# Mutations in a minibinder against a Bacillota N-acetyltransferase

The target was an N-acetyltransferase from Bacillota.

Target sequence: MNWEISRILDNQVGDFSSILMEATEWLRRTGKEMWTSEQVSVDSLLMVCAPEEMFLGYIDGVPAATMILQENDEIFWPDAPKGESLFLHKLSVRRRFAGTSLAVEMINWAKLKAKHDSKKFLRLDCAADRGKLCRFYEAQGFEKVREQVMFGTWPTAFYELATAY

Starting binder sequence: MSEEFIKFILEELAKAENNLEELLEVLYELKKLKRDVKREGSNDPETKKELEDLEILIEIAIAMILEQMEEVAKNGTKLKKPPSQYN

A model of the two together, with the target as the first chain:
Amino acid sequence: MNWEISRILDNQVGDFSSILMEATEWLRRTGKEMWTSEQVSVDSLLMVCAPEEMFLGYIDGVPAATMILQENDEIFWPDAPKGESLFLHKLSVRRRFAGTSLAVEMINWAKLKAKHDSKKFLRLDCAADRGKLCRFYEAQGFEKVREQVMFGTWPTAFYELATAY
Amino acid sequence: MSEEFIKFILEELAKAENNLEELLEVLYELKKLKRDVKREGSNDPETKKELEDLEILIEIAIAMILEQMEEVAKNGTKLKKPPSQYN
Repeated sequence: MNWEISRILDNQVGDFSSILMEATEWLRRTGKEMWTSEQVSVDSLLMVCAPEEMFLGYIDGVPAATMILQENDEIFWPDAPKGESLFLHKLSVRRRFAGTSLAVEMINWAKLKAKHDSKKFLRLDCAADRGKLCRFYEAQGFEKVREQVMFGTWPTAFYELATAY
Repeated sequence: MSEEFIKFILEELAKAENNLEELLEVLYELKKLKRDVKREGSNDPETKKELEDLEILIEIAIAMILEQMEEVAKNGTKLKKPPSQYN
């Protein structure tokens, strides 16, 4: 299996959106709906992130995975000092590539980027009631530092991993 | 520009009142504006300072929106869809 990870080109936001729409539909069918299809449309993605913050993982040249890496997360980490962290969002792998190591490789790439960008932490939030997801991030070396119900409804686990030692 | 921005924020807060969905949409618009201001840049010192000042105002506005969202949620109102950045 040959994988590559890179920042998208501006004309690839559609490919990025397509992978997230597949994930949204799969989560909906399995009773785990989280995002709506509108929330991961091209227009909606561009409201919350720039193409420079979007990354695709490829298997043998085929777009297979997404992630967003941002320097700020005002919603979930409003008190994080500027320049301290890289924030991971929207990690998803296409269903036909589930069971590969690509999700782990995406996270490893993000860890290296955080180090190269001189960040102290790679941070994320995830649904605290999704035990498999939480254990996946813990297996990647993330430590849960807080758990909180956000905005009255959304149980949230907050994870960080030190990237500057 | 500062006066218009503050007026816009106060009007959006008043219109949204206890509607978490509307508050979140304003917050997304502010986050996009913050990115656009940050990318603008300038070699002109006066323009650079104006952009830096605007970025600070946007950060304050985001904090105000988040505080109101938290207050509204404490009073029993619930956000129907997760924030876009929820994983």

Every structure and binding outcome described here was predicted by computation rather than measured.

## Step 1: Ser42Arg

Ser42Arg was predicted to be binding-neutral. Neither serine nor arginine made lasting contact with the target from this position in binder helix 2, so the added charge apparently had no partner. The starting design remained the reference.

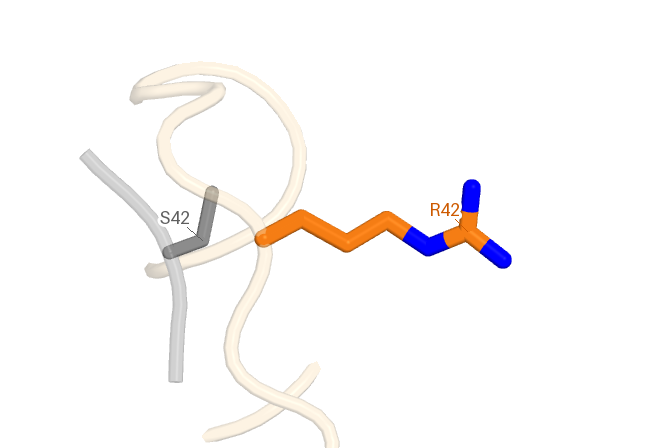
Ser42Arg, with the old side chain gray and the new one orange; target residues, blue in these close-ups, were too distant to draw. Here and below, any dashes link polar atoms that lie close in one sampled model; only those that persist from model to model count as bonds in the text.

## Step 2: Leu27Ile, Glu29Lys and Gln85Leu

Leu27Ile, Glu29Lys and Gln85Leu together appeared beneficial to predicted binding. In binder helix 2, position 27 lost its contact with target Ile75, and position 29 now only grazed target Met47. In the binder's C-terminal loop, Gln85 had hydrogen-bonded to target Gln70 and His89 and rested against Phe76, whereas Leu85 held no stable contact.

Elsewhere, binder Ile65 and Met69 gained contact with target Ile75, and binder Leu66 with target Pro78. This nonpolar packing may have outweighed the losses, but the mutated residues' own contacts did not explain the gain. The triple mutant became the reference.

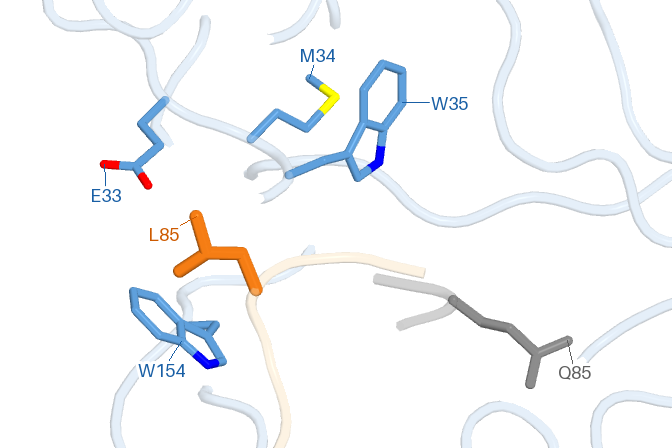
Gln85Leu near target Glu33, Met34, Trp35 and Trp154, with the old binder superimposed on the new pose.

## Step 3: Lys31Met and Val72Glu

Lys31Met with Val72Glu rendered the binder far less potent at binding the target in the predictions. In binder helix 2, the salt bridge from Lys31 to target Glu74 gave way to simple packing by methionine. In helix 3, Val72 had brushed target Phe151 and Gly152, while Glu72 made no lasting contact. Depriving Glu74 of a polar partner or placing a charge near Phe151 could each have been costly. Both mutations were discarded.

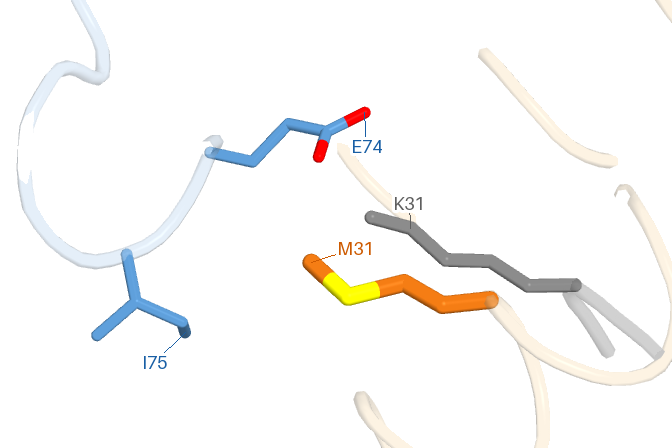
Lys31Met beside target Glu74 and Ile75.

## Step 4: Tyr28His, Arg35Leu and Ile62Leu

The predicted effect of Tyr28His, Arg35Leu and Ile62Leu was that binding became much weaker. Binder position 28, in helix 2, still met target Met47 and Val48, and position 62, in helix 3, still met target Glu74. Binder Arg35, in helix 2, had lain against target Cys49 and Ala50; leucine lay against Leu46 and Ala50 instead. These modest changes did not account for so large a loss, and no single mutation could be blamed. The reference was retained.

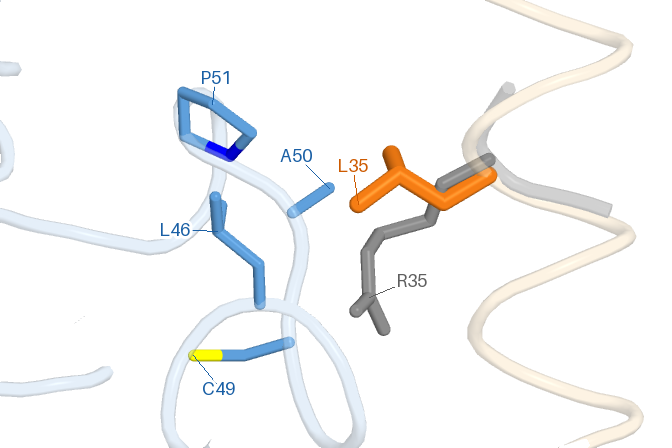
Arg35Leu near target Leu46, Cys49, Ala50 and Pro51, with the old binder superimposed on the new pose.

## Step 5: Lys80Glu

The Lys80Glu variant's predicted affinity stayed about level with the reference. Lys80, in the binder's C-terminal loop, had no persistent partner, and glutamate only skimmed target Trp154. Its charge seemed to matter little, and the mutation was not kept.

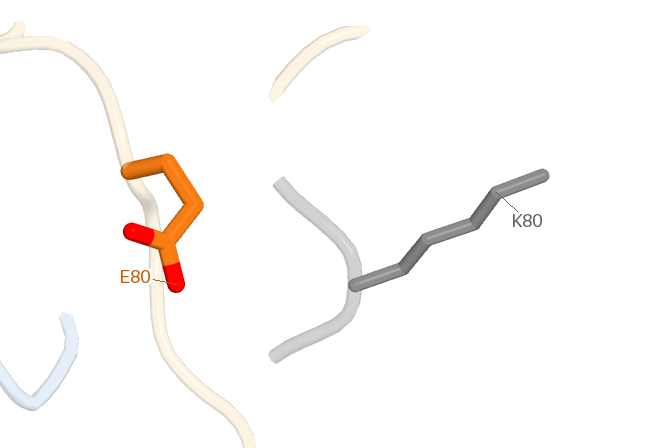
Lys80Glu, with the old binder superimposed on the new pose and no target residue near enough to draw.

## Step 6: Asn87Asp

Asn87Asp was a predicted loss for binding. The binder's terminal residue stayed against target His89 and still hydrogen-bonded with target Lys90, but lost its hydrogen bond to target Asp73. Aspartate lacks asparagine's amide donor and adds negative charge, which probably suited a site near target Asp73 and Asp125 poorly. Asn87 was retained.

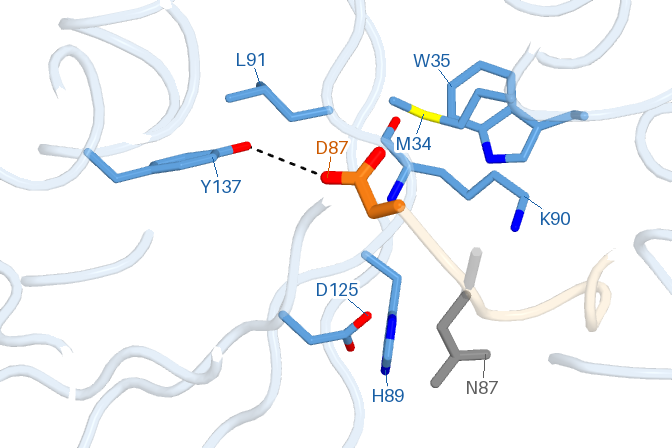
Asn87Asp among target residues including His89, Lys90 and Asp125, with the old binder superimposed on the new pose.

## Step 7: Arg39Met

Arg39Met appeared detrimental to computed binding. Arg39, in binder helix 2, had formed a salt bridge with target Glu52, which the uncharged methionine merely grazed. Binder Met69 also lost target Ile75. New contacts from binder Asn87 to target Met34, Trp35 and Lys90 evidently did not compensate, suggesting that the positive charge was useful. The reference was unchanged.

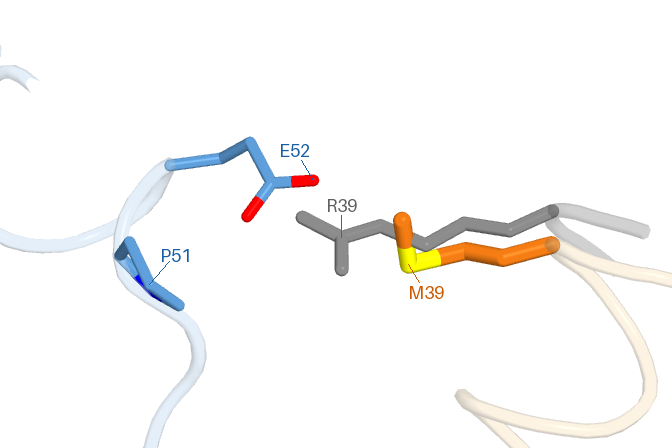
Arg39Met beside target Pro51 and Glu52.

## Step 8: Lys31Gln and Ser84Ile

Lys31Gln with Ser84Ile rendered the binder more potent at binding the target, as modelled. In binder helix 2, Gln31 replaced the salt bridge to target Glu74 with a hydrogen bond, preserving a polar interaction that methionine could not offer. In the loop, Ser84 had scarcely reached target Gln39. Ile84 settled against target Gln39, Ser44 and Val48, while its backbone hydrogen-bonded to Gln39 and Lys90.

Contact with target Ile75 also passed from binder Ile65 and Met69 to Leu24 and Ile27. The larger, branched side chain at 84 plausibly filled unused space, although neither mutation was tested alone. Both entered the reference.

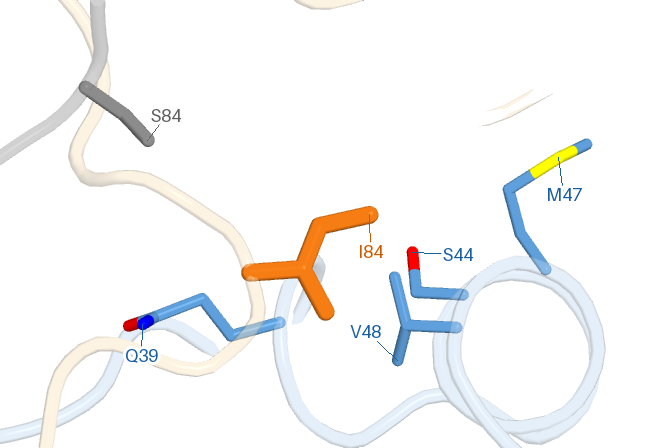
Ser84Ile near target Gln39, Ser44, Met47 and Val48, with the old binder superimposed on the new pose.

## Step 9: Tyr86Phe

The expected effect of Tyr86Phe was that binding became neither stronger nor weaker. This binder loop residue lost its hydrogen bond to the backbone of target Pro155 and gained one from its own backbone to target Trp35. Its ring stayed among target Phe76, Ala127, Trp154 and Thr156, suggesting that the ring mattered more than the hydroxyl. The reference kept tyrosine.

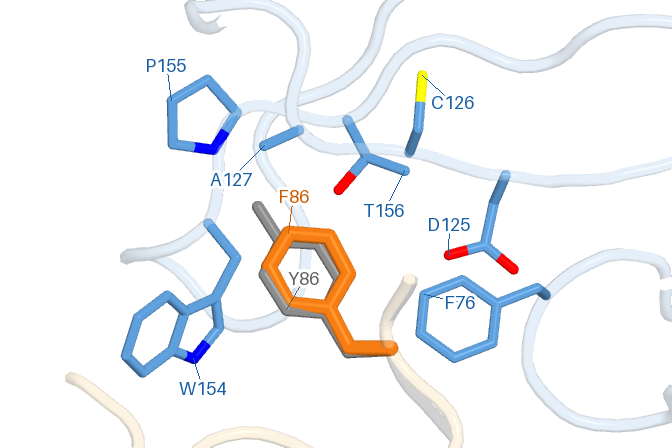
Tyr86Phe among target residues including Phe76, Ala127, Trp154, Pro155 and Thr156.

## Step 10: Leu66Phe and Tyr86Phe

The predicted affinity of the Leu66Phe, Tyr86Phe variant sank below the reference. Binder Phe86 behaved much as before, additionally touching target Cys126. In helix 3, Phe66 met target Pro78 as leucine had, while binder Lys81 lost a salt bridge to target Glu38. Because Tyr86Phe alone was predicted to be neutral, the loss pointed to Leu66Phe or the combination, perhaps through excess bulk at 66. Neither was adopted.

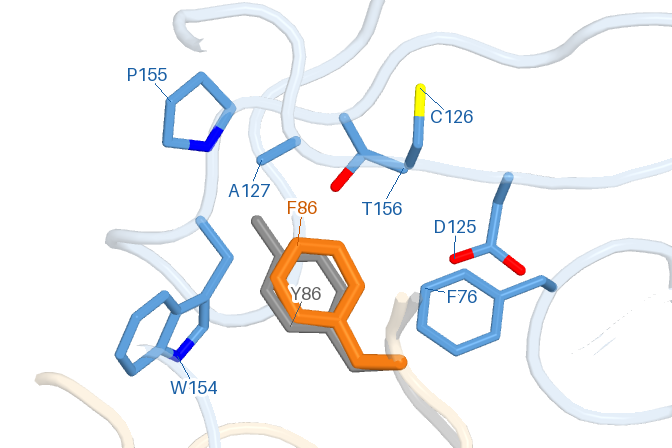
Tyr86Phe in the double mutant, near target Phe76, Cys126, Ala127, Trp154 and Thr156.

## Step 11: Gly41Ala

Gly41Ala was a predicted gain for binding. Neither residue made sustained contact with the target, so the effect was presumably indirect: alanine favors helical structure more than glycine and may have steadied binder helix 2.

Salt bridges formed from binder Lys34 to target Glu74 and from binder Glu59 to target Lys82, and binder Leu66 reached target Ile75. Meanwhile, binder Leu20, Leu24 and Arg39 lost contact with target Phe151, Ile75 and Asp10, respectively. This variant became the reference.

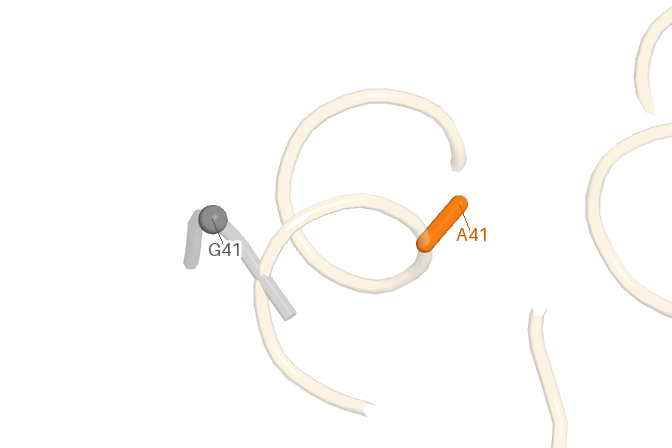
Gly41Ala, with the old binder superimposed on the new pose and no target residue within drawing range.

## Step 12: Glu59Asp

Glu59Asp appeared inconsequential for predicted binding. The shorter acid in binder helix 3 preserved the salt bridge to target Lys82, though it lay near the like-charged target Glu74. Keeping that bridge may have sufficed. The mutation was not carried forward.

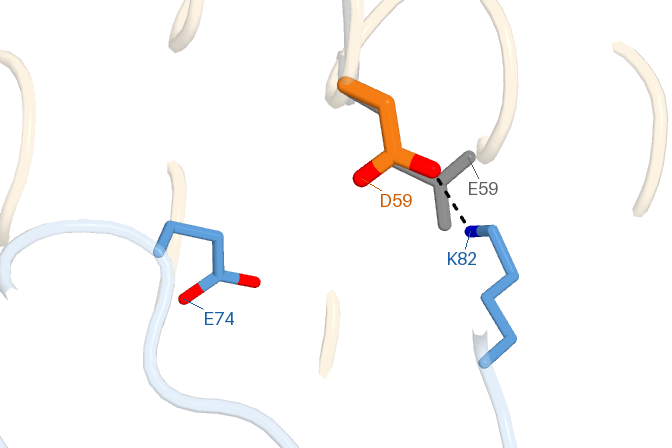
Glu59Asp near target Glu74 and Lys82.

## Step 13: Lys80Glu

Retested on the current reference, Lys80Glu left the binder's predicted potency essentially unchanged. Both side chains at this binder loop position only brushed target Trp154, again suggesting indifference to charge. Lysine was retained.

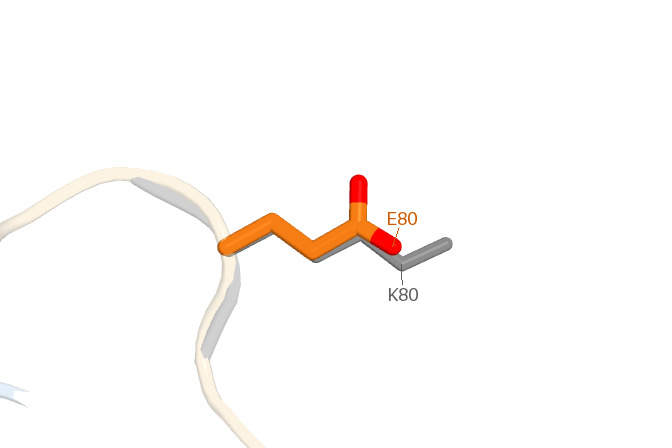
Lys80Glu, with no target residue close enough to show.

## Step 14: Ile56Asp, Glu59Asp and Ala73Ile

Ile56Asp, Glu59Asp and Ala73Ile, all in binder helix 3, were predicted to leave binding about as strong as before. Ile56 had lacked a stable contact, but Asp56 took over the salt bridge to target Lys82, leaving Asp59 near target Glu74. Ile73 met target Phe151 as alanine had, while binder Glu70 lost its contact with Phe151 and binder Leu79 its backbone hydrogen bond to it. Gains and losses may have balanced, and the reference stood.

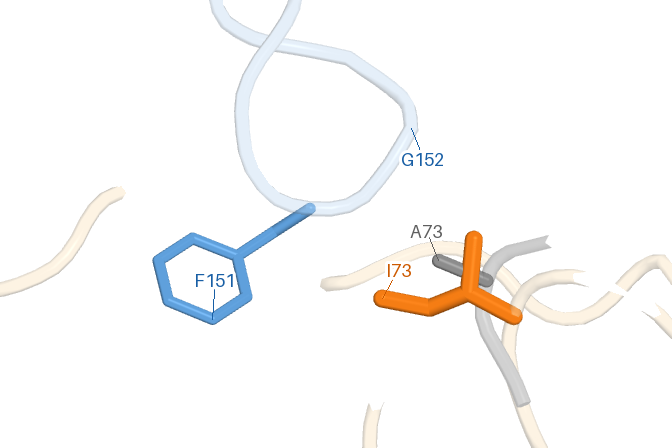
Ala73Ile beside target Phe151 and Gly152.

## Step 15: Glu59Leu and Met69Phe

The Glu59Leu, Met69Phe variant's predicted affinity fell far below the reference. In binder helix 3, Leu59 lost the salt bridge to target Lys82. Phe69 extended methionine's contact with target Phe151 to Val149 and Met150, but binder Glu70 and Ala73 lost Phe151, and binder Leu66 lost target Ile75. The missing charge, displacement by the bulky ring, or both may have been responsible. Neither mutation was kept.

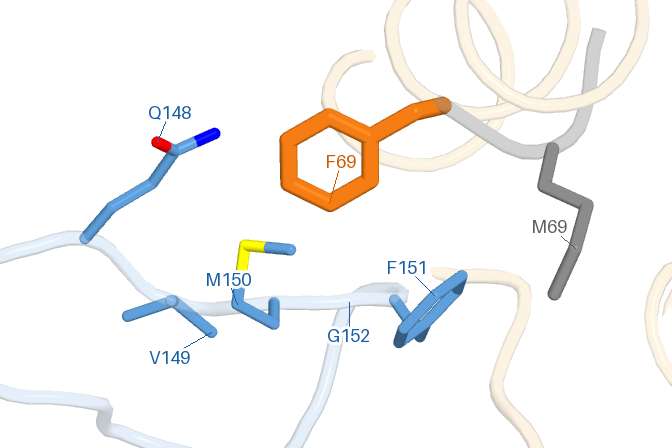
Met69Phe near target Gln148, Val149, Met150, Phe151 and Gly152, with the old binder superimposed on the new pose.

## Final design

The best design was that of step 11, carrying Leu27Ile, Glu29Lys, Lys31Gln, Gly41Ala, Ser84Ile and Gln85Leu. Its predicted binding was far better than the starting design's, and its interface was modelled with confidence.

Final binder sequence: MSEEFIKFILEELAKAENNLEELLEVIYKLQKLKRDVKREASNDPETKKELEDLEILIEIAIAMILEQMEEVAKNGTKLKKPPILYN

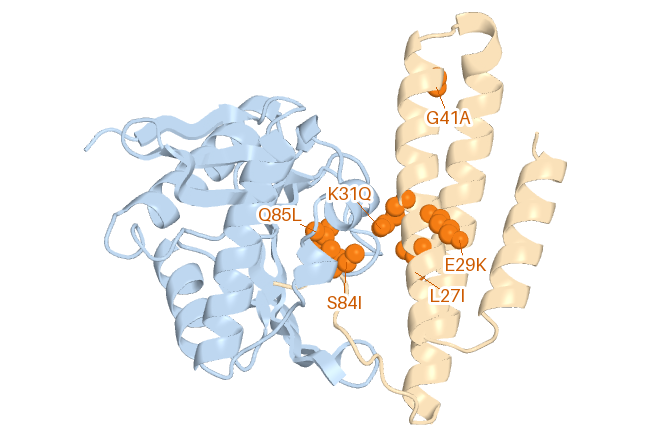
The final complex, with the target pale blue, the binder pale orange and the mutated side chains as orange spheres.

## What the predictions favor

The predictions favored a closely fitted C-terminal binder loop. Binder Leu79, Pro82 and Pro83 covered the nonpolar surface of target Met34, Ile75, Phe76, Phe151 and Trp154. Hydrophobic residues at binder positions 84 and 85 both met target Val48 in the final model, though each arrived alongside other mutations. Position 86 accepted either tyrosine or phenylalanine, and position 87 preferred a neutral amide to an acid near target Asp125.

On the binder helices, the favored pattern paired target Glu74 with a hydrogen-bond donor at 31 and lysine at 34, and target Lys82 with an acid at 59 or 56. Binder Ile27 and Leu66 covered target Ile75, Tyr28 and Arg35 lay against target Val48 and Cys49, and Met69 and Ala73 met target Phe151. Alanine was preferred to glycine at 41, while positions 42 and 80 tolerated changes of charge.

The predictions argued against aspartate at binder position 87 and methionine at 39. Less certainly, because they were tested only in combination, they disfavored nonpolar replacements at 31, 35 and 59, phenylalanine at 66 or 69, and glutamate at 72.